# Tuning an antibody Fv against bacterial 3-oxoacyl-ACP synthase

The target is a bacterial 3-oxoacyl-ACP synthase.

Target sequence: MTLPKFLLADNSNFPEDIFVLHTEFPRFVINLKDDEIEWFEDLTGEKEEDIATELADLMDKAGAFYDEEIKQYE

Starting Fv, numbered sequentially along each chain: VH: EVQLQQSGAELARPGASVKLSCKASGYTMFLDSIQWVKQRPGQGLEWIGAISFYRGKARYIQNFKGKATLTADKSSSTAYMQLSSLASEDSAVYYCARKNILTPSRDMDYWGQGTSVTVSS VL: DIVMTQSPASLSMAIGEKVTIRCITSTDAGWYLNWYQQKPGEPPKLLISEANKLQPGVPSRFSSSGYGTDFVFTIENMLSEDVADYYCLQYDKRDQTFGGGTKLEIK

The predicted pose of the binder on its target:
Amino acid sequence: MTLPKFLLADNSNFPEDIFVLHTEFPRFVINLKDDEIEWFEDLTGEKEEDIATELADLMDKAGAFYDEEIKQYE
Amino acid sequence: EVQLQQSGAELARPGASVKLSCKASGYTMFLDSIQWVKQRPGQGLEWIGAISFYRGKARYIQNFKGKATLTADKSSSTAYMQLSSLASEDSAVYYCARKNILTPSRDMDYWGQGTSVTVSS
Amino acid sequence: DIVMTQSPASLSMAIGEKVTIRCITSTDAGWYLNWYQQKPGEPPKLLISEANKLQPGVPSRFSSSGYGTDFVFTIENMLSEDVADYYCLQYDKRDQTFGGGTKLEIK
Repeated sequence: MTLPKFLLADNSNFPEDIFVLHTEFPRFVINLKDDEIEWFEDLTGEKEEDIATELADLMDKAGAFYDEEIKQYE
Repeated sequence: EVQLQQSGAELARPGASVKLSCKASGYTMFLDSIQWVKQRPGQGLEWIGAISFYRGKARYIQNFKGKATLTADKSSSTAYMQLSSLASEDSAVYYCARKNILTPSRDMDYWGQGTSVTVSS
Repeated sequence: DIVMTQSPASLSMAIGEKVTIRCITSTDAGWYLNWYQQKPGEPPKLLISEANKLQPGVPSRFSSSGYGTDFVFTIENMLSEDVADYYCLQYDKRDQTFGGGTKLEIK
């Protein structure tokens, strides 16, 4: 099975939360309600500078993915 | 190296407001939020809330809703906490902190030096 | 609200003795409990993460164990430099809750 890069996740116990999963390295879930991230990678020994631009870009893409997805339900 | 530089000590009257700053040196202003922690003299630590540099969203524990207002300025890499309607119980040291983004645990292991706020009658 | 019960509130120990501090949570924390050391005039310093992971540069005489709601922090062979306040922290991705703290002094 080939996974899409982003998935919209839902949990009925958290109806106001908006979870977007990034399925490729670096894997994370962002909650677009408060922009908090669950980070699933161990990058000990790396420099934050080296990964910062990529992560910021992916957070923007996660937001854009959600905006496009909700158009289907309108 | 990530460093958090906090603004200097504040002396204020009851009912006034103060605005504390926390300047982050480093690269990654969009990736994580700045955490704020209160410590009254001789007392323990109390988490206040967090402010995200990404889209400026803030989160507070119940006790600080209406007392604290968290904001962030991406261009200066600076987070702010405004404390309003100051009373004697607001006299404390206020820390800013940031989580480590290189590990899955994302522990608060980068701390500012603290800012002392004294509310005098 | 999560309630963190940390005990004892203060402790006087002789050099070389074993220090034991407990933290009990009102909700299941799993492994998500940290221990901090704070010396006067300084910010807190992280010693142990995820209930039992010693941070780089922290001496091996420090340890912790526990899971769920009951956690224990230990200093083997107390030294004078260990005089400090100690805090447990239950964390999740959003909210942080500190224990009430333990003041550790030399007898």

Every structure and every effect on binding described here is computed, and none is measured.

## CDR-H2 beside target Asp35

Round 1 makes VH R55H. The arginine forms a salt bridge with target Asp35 and a hydrogen bond to the backbone of target Leu32. The substitution is predicted to give a looser binder than the starting Fv, which remains the current lead. Histidine hydrogen bonds to Asp35, as VH Ser52 now does, but the salt bridge and the Leu32 bond are gone. Neutral hydrogen bonds seem a poor replacement for a positive charge beside this carboxylate.

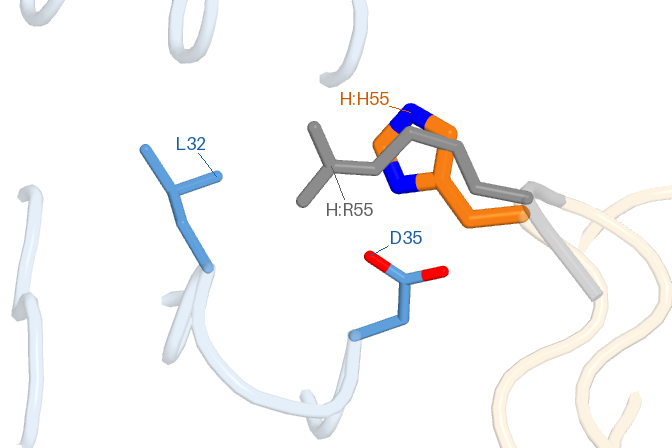
VH R55H with target Leu32 and Asp35, showing the old side chain in gray, the new one in orange and target residues in blue. Here and below, any dashes link polar atoms that lie close in one sampled model; the description keeps to bonds found in a majority of the models.

Round 2 replaces the same bridging arginine with tyrosine, VH R55Y. This diminishes predicted affinity, so arginine stays. The variant cannot be placed reliably on the target, so its contacts offer no explanation, although it too lacks the charge.

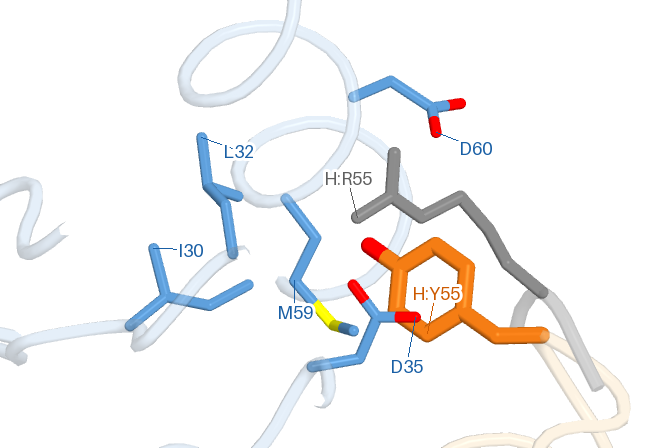
VH R55Y near target Leu32, Asp35, Met59 and Asp60.

## CDR-H1 and CDR-H2 along the helix and its acidic neighbors

Round 3 makes VH L31V, where leucine rests against target Leu55. The substitution is predicted to be beneficial, and the variant becomes the current lead. Valine keeps Leu55 and adds Ala52, Ala56 and Met59, all on one face of the target helix. The shorter, branched side chain probably nestles more evenly into this hydrophobic patch.

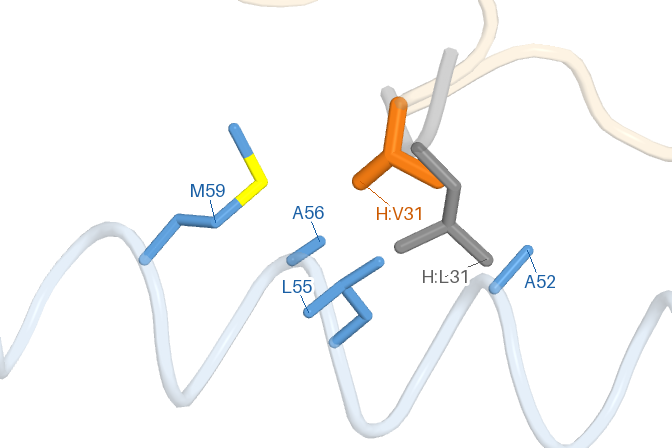
VH L31V with target Ala52, Leu55, Ala56 and Met59.

Round 4 tries VH Y54D. The tyrosine lies against target Asp35, Met59 and Asp60, hydrogen bonding to both the backbone and side chain of Asp60. The variant shows poorer computed binding and is dropped. The new aspartate loses those contacts and sits close to the like charge of Asp60. Lost ring packing and repulsion likely outweigh a new salt bridge between VH Lys99 and target Glu36.

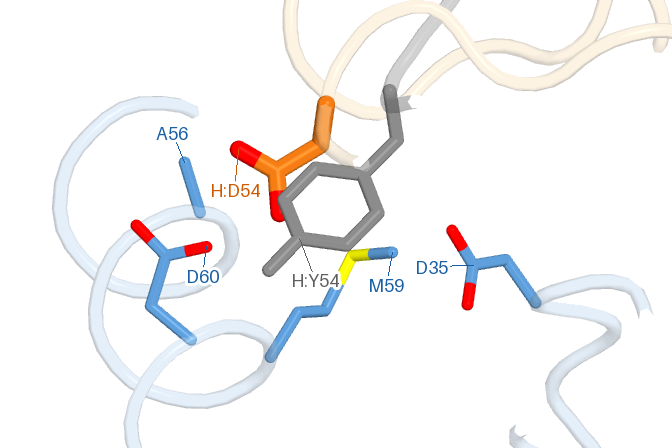
VH Y54D with target Asp35, Ala56, Met59 and Asp60.

Round 5 makes VH R59F, replacing an arginine paired with target Asp34. In the prediction this makes for an essentially unchanged binder, and it is not kept. Phenylalanine finds no stable contact, while VH Thr28 and Phe30 gain packing on the helix. Either the salt bridge is worth little or gains elsewhere offset it.

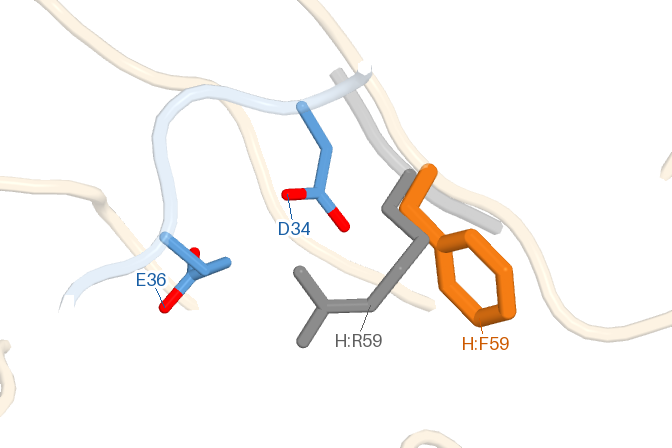
VH R59F with target Asp34 and Glu36.

Round 6, VH Y27F, removes the hydroxyl from a tyrosine that leans on target Glu49. Afterward the Fv is expected to bind about as before, and the current lead stands. Phenylalanine only grazes target Glu48 and Glu49, suggesting that the hydroxyl contributes little.

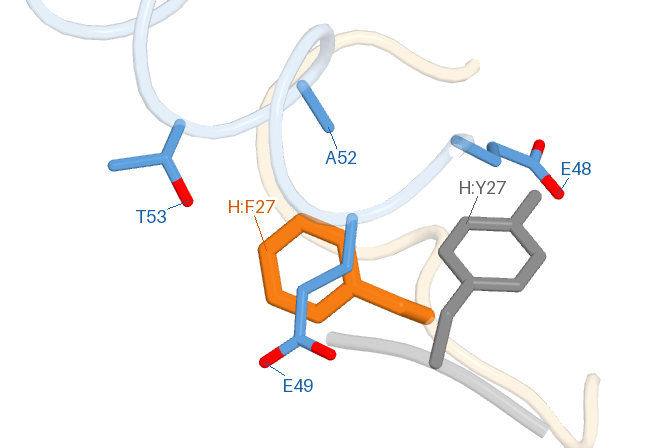
VH Y27F with target Glu48, Glu49, Ala52 and Thr53.

## The CDR3 loops

Round 7 makes VH I101L. The isoleucine touches target Glu48 and Ala52, and its backbone hydrogen bonds to target Trp39. The substitution is predicted to make a tighter binder and joins L31V in the current lead. Leucine keeps these contacts and also meets target Ile51, while VH Arg106 settles against target Ile37. Moving the branch point outward may let the side chain fit the helix more comfortably.

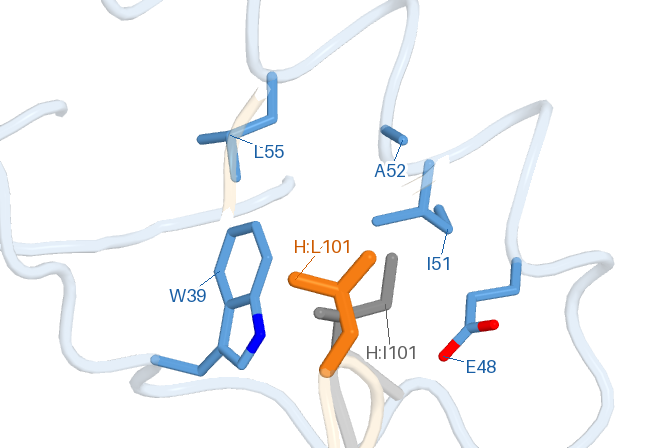
VH I101L with target Trp39, Glu48, Ile51 and Ala52.

Round 8 tries VL D95L, at an aspartate with no persistent target contact. Modelled affinity falls, and the aspartate stays. Leucine makes no lasting contact either, so any effect is presumably indirect. VL Arg94 leaves target Phe14 and several VH contacts rearrange, but no single cause stands out.

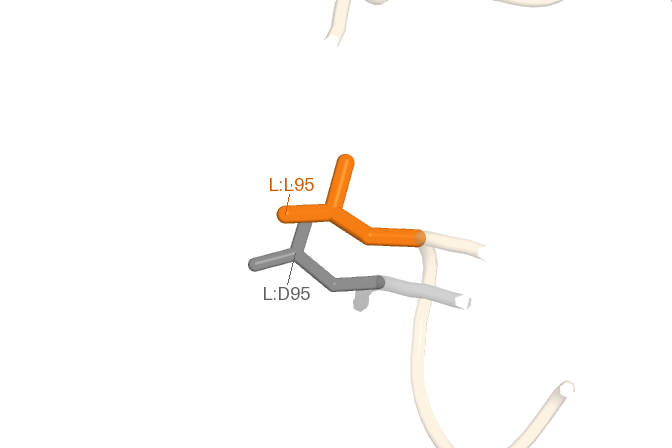
VL D95L, with no target residue close enough to draw.

Round 9 makes VH L101Q, replacing the leucine that lies against target Glu48, Ile51 and Ala52. This is predicted to be strongly detrimental and is discarded. Glutamine retains the backbone bond to target Trp39, but leaves the helix and hydrogen bonds to the backbone of target Asp35 and Ile37. These polar bonds apparently cannot repay the lost hydrophobic packing.

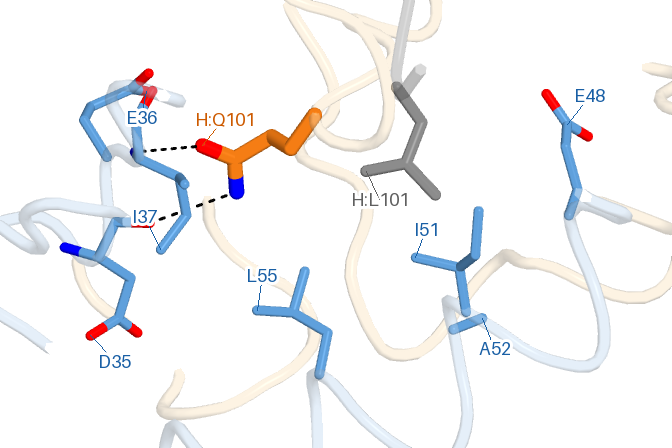
VH L101Q with target Asp35, Ile37, Glu48, Ile51 and Ala52.

## The acidic patch and the helix face

Round 10 makes VH S52D, where serine just brushes target Asp34 and Asp35. The variant shows much poorer predicted binding, so serine stays. No dependable bound arrangement emerges, though repulsion from the two target carboxylates is a reasonable guess at the cause.

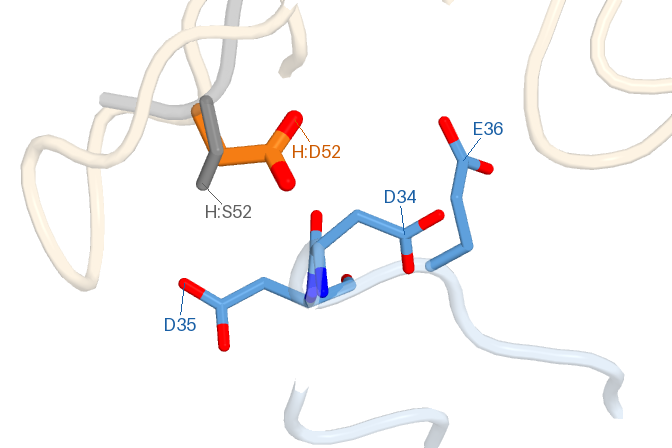
VH S52D with target Asp34, Asp35 and Glu36.

Round 11 tries VH F30H. The phenylalanine covers target Ala52, Thr53 and Ala56. The substitution makes for a better binder in the computation and is carried forward with L31V/I101L. Histidine touches only Ala52, while VH Lys99 gains a salt bridge to target Glu36. A smaller, more polar ring may suit this spot or let neighboring loops settle, but its own contacts do not explain the gain.

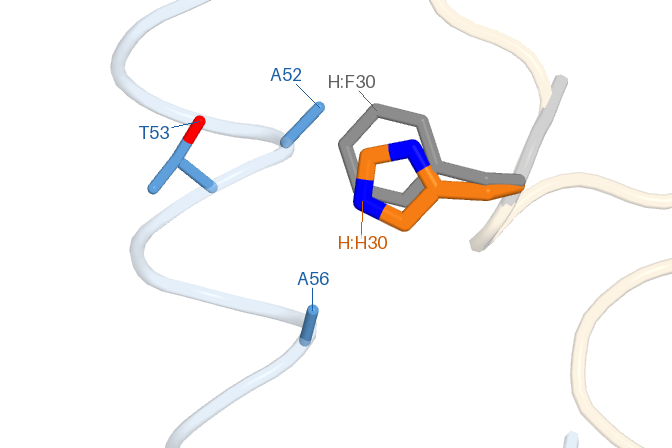
VH F30H with target Ala52, Thr53 and Ala56.

Round 12 makes VH Y54Q, removing the ring that spans target Asp35 and Met59 and bonds to Asp60. Afterward the Fv is expected to bind far more loosely, and tyrosine is retained. Glutamine touches target Ala56 and Met59 and still bonds to the Asp60 side chain, but the Fv shifts, and VH Thr28, His30 and Val31 each lose a helix contact. Taken with Y54D, this suggests that the ring provides support that smaller polar groups cannot.

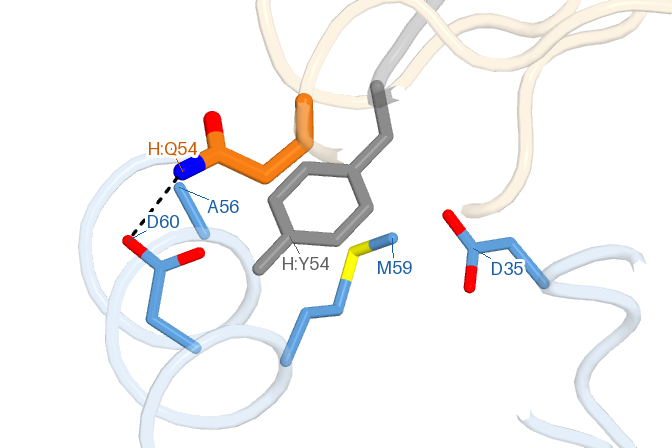
VH Y54Q with target Asp35, Ala56, Met59 and Asp60.

## Basic side chains around the target strands

Round 13 makes VL K93R, at a lysine that only skims target Phe14. The predicted binding is neither tighter nor looser, and lysine stays. Arginine lies against target Glu38 without forming a salt bridge, a contact that seems to add little.

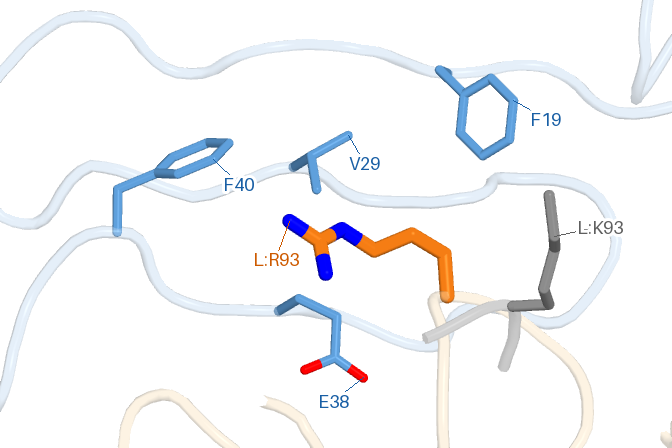
VL K93R, with the old binder laid onto the new pose, near target Phe19, Val29, Glu38 and Phe40.

Round 14 tries VH R106M. The arginine rests on target Ile37 and hydrogen bonds to its backbone. The substitution diminishes computed affinity and is not adopted. Methionine moves to target Trp39, and its side chain cannot donate a hydrogen bond. Losing that bond, along with a positive charge near an acidic surface, probably accounts for the cost.

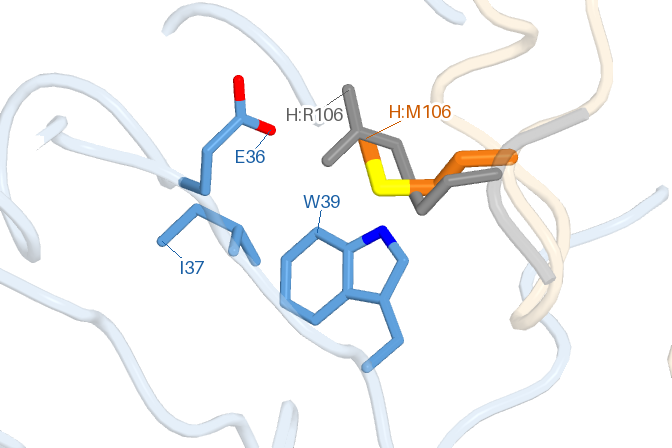
VH R106M with target Glu36, Ile37 and Trp39.

Round 15 makes VH R59Y, at the arginine that packs against target Asp34 and forms a salt bridge with it. This is predicted to be highly detrimental, and the current lead holds. Tyrosine hardly reaches Asp34, and VH Ser33, Lys57 and Arg106 lose contacts with target Glu36, Leu32 and Ile37, respectively. Because phenylalanine is tolerated in round 5, the lost salt bridge alone is an unlikely explanation. The added hydroxyl, or the substitutions adopted since, may lie behind the wider disturbance.

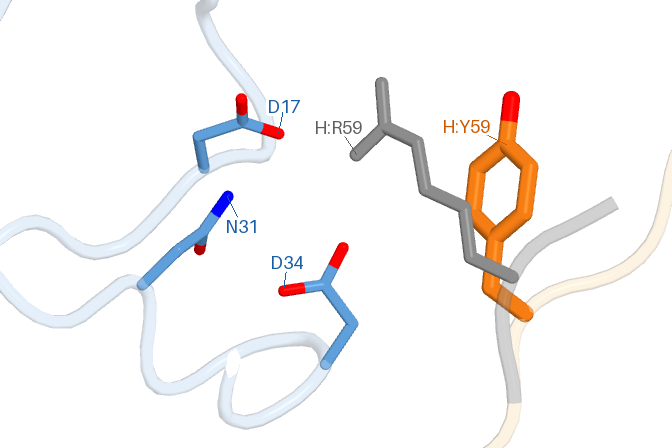
VH R59Y with target Asp17, Asn31 and Asp34.

## CDR-H3 against the helix

Round 16, VH L101I, restores isoleucine where leucine meets target Glu48, Ile51 and Ala52. The variant shows poorer predicted binding, so leucine remains. Isoleucine now touches the same residues, Ile51 included, and keeps the backbone bond to target Trp39. Leucine's advantage therefore probably lies in finer details of shape.

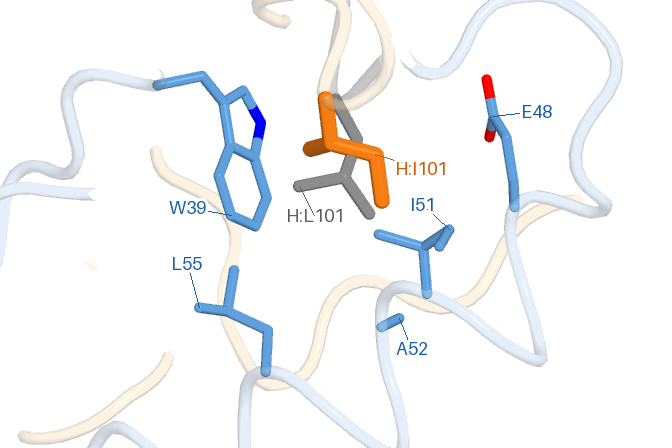
VH L101I with target Trp39, Glu48, Ile51 and Ala52.

Round 17 replaces that helix-facing leucine with asparagine, VH L101N. This is computed to make a far worse binder and is set aside. Asparagine keeps only the backbone bond to target Trp39. As with glutamine, an amide seems unable to stand in for a hydrocarbon here.

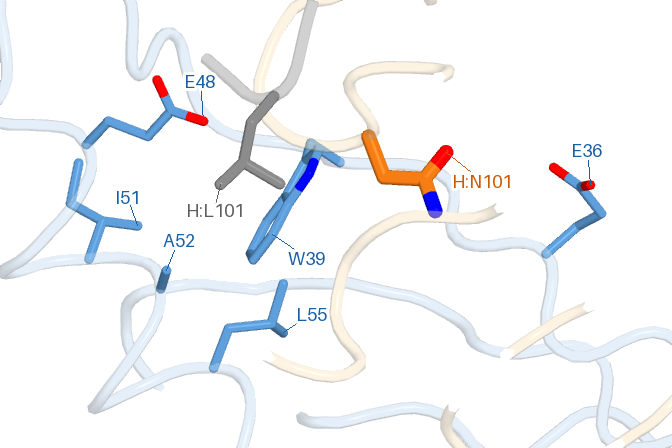
VH L101N with target Glu36, Trp39, Glu48, Ile51 and Ala52.

## The whole interface

The best design is VH F30H/L31V/I101L with VL unchanged, and it is predicted to bind far better than the starting Fv, with a confidently modelled interface.

Its sequence: VH: EVQLQQSGAELARPGASVKLSCKASGYTMHVDSIQWVKQRPGQGLEWIGAISFYRGKARYIQNFKGKATLTADKSSSTAYMQLSSLASEDSAVYYCARKNLLTPSRDMDYWGQGTSVTVSS VL: DIVMTQSPASLSMAIGEKVTIRCITSTDAGWYLNWYQQKPGEPPKLLISEANKLQPGVPSRFSSSGYGTDFVFTIENMLSEDVADYYCLQYDKRDQTFGGGTKLEIK

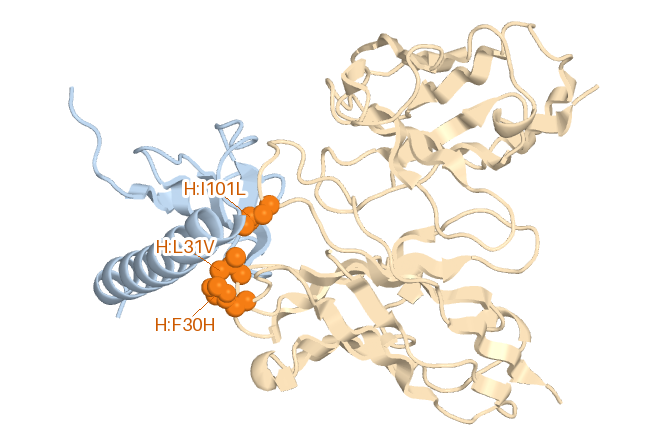
The final complex, with the target in pale blue, the binder in pale orange and side chains that differ from the start as orange spheres.

The predictions favor well-fitted aliphatic side chains against the target helix: valine at VH 31, facing target Ala52, Leu55, Ala56 and Met59, and leucine at VH 101, facing target Glu48, Ile51 and Ala52. They prefer histidine to phenylalanine at VH 30, and tyrosine to either replacement at VH 54, where it links target Asp35 to Met59 and Asp60.

Around this packing, they favor arginine at VH 55 for target Asp35 and at VH 106 for the backbone of target Ile37. Arginine is also the safer choice at VH 59. VH Arg98, VH Lys99 and VL Arg94 form further modelled salt bridges, and VH Leu102 pairs with the backbone of target Leu43, though these positions are untested. Conservative changes at VH 27 and VL 93 make little difference.

The predictions argue against carboxylates at VH 52 or 54, amides at VH 54 or 101, tyrosine at VH 59 and leucine at VL 95. On this acidic target, new hydrogen bonds do not appear to make up for lost packing.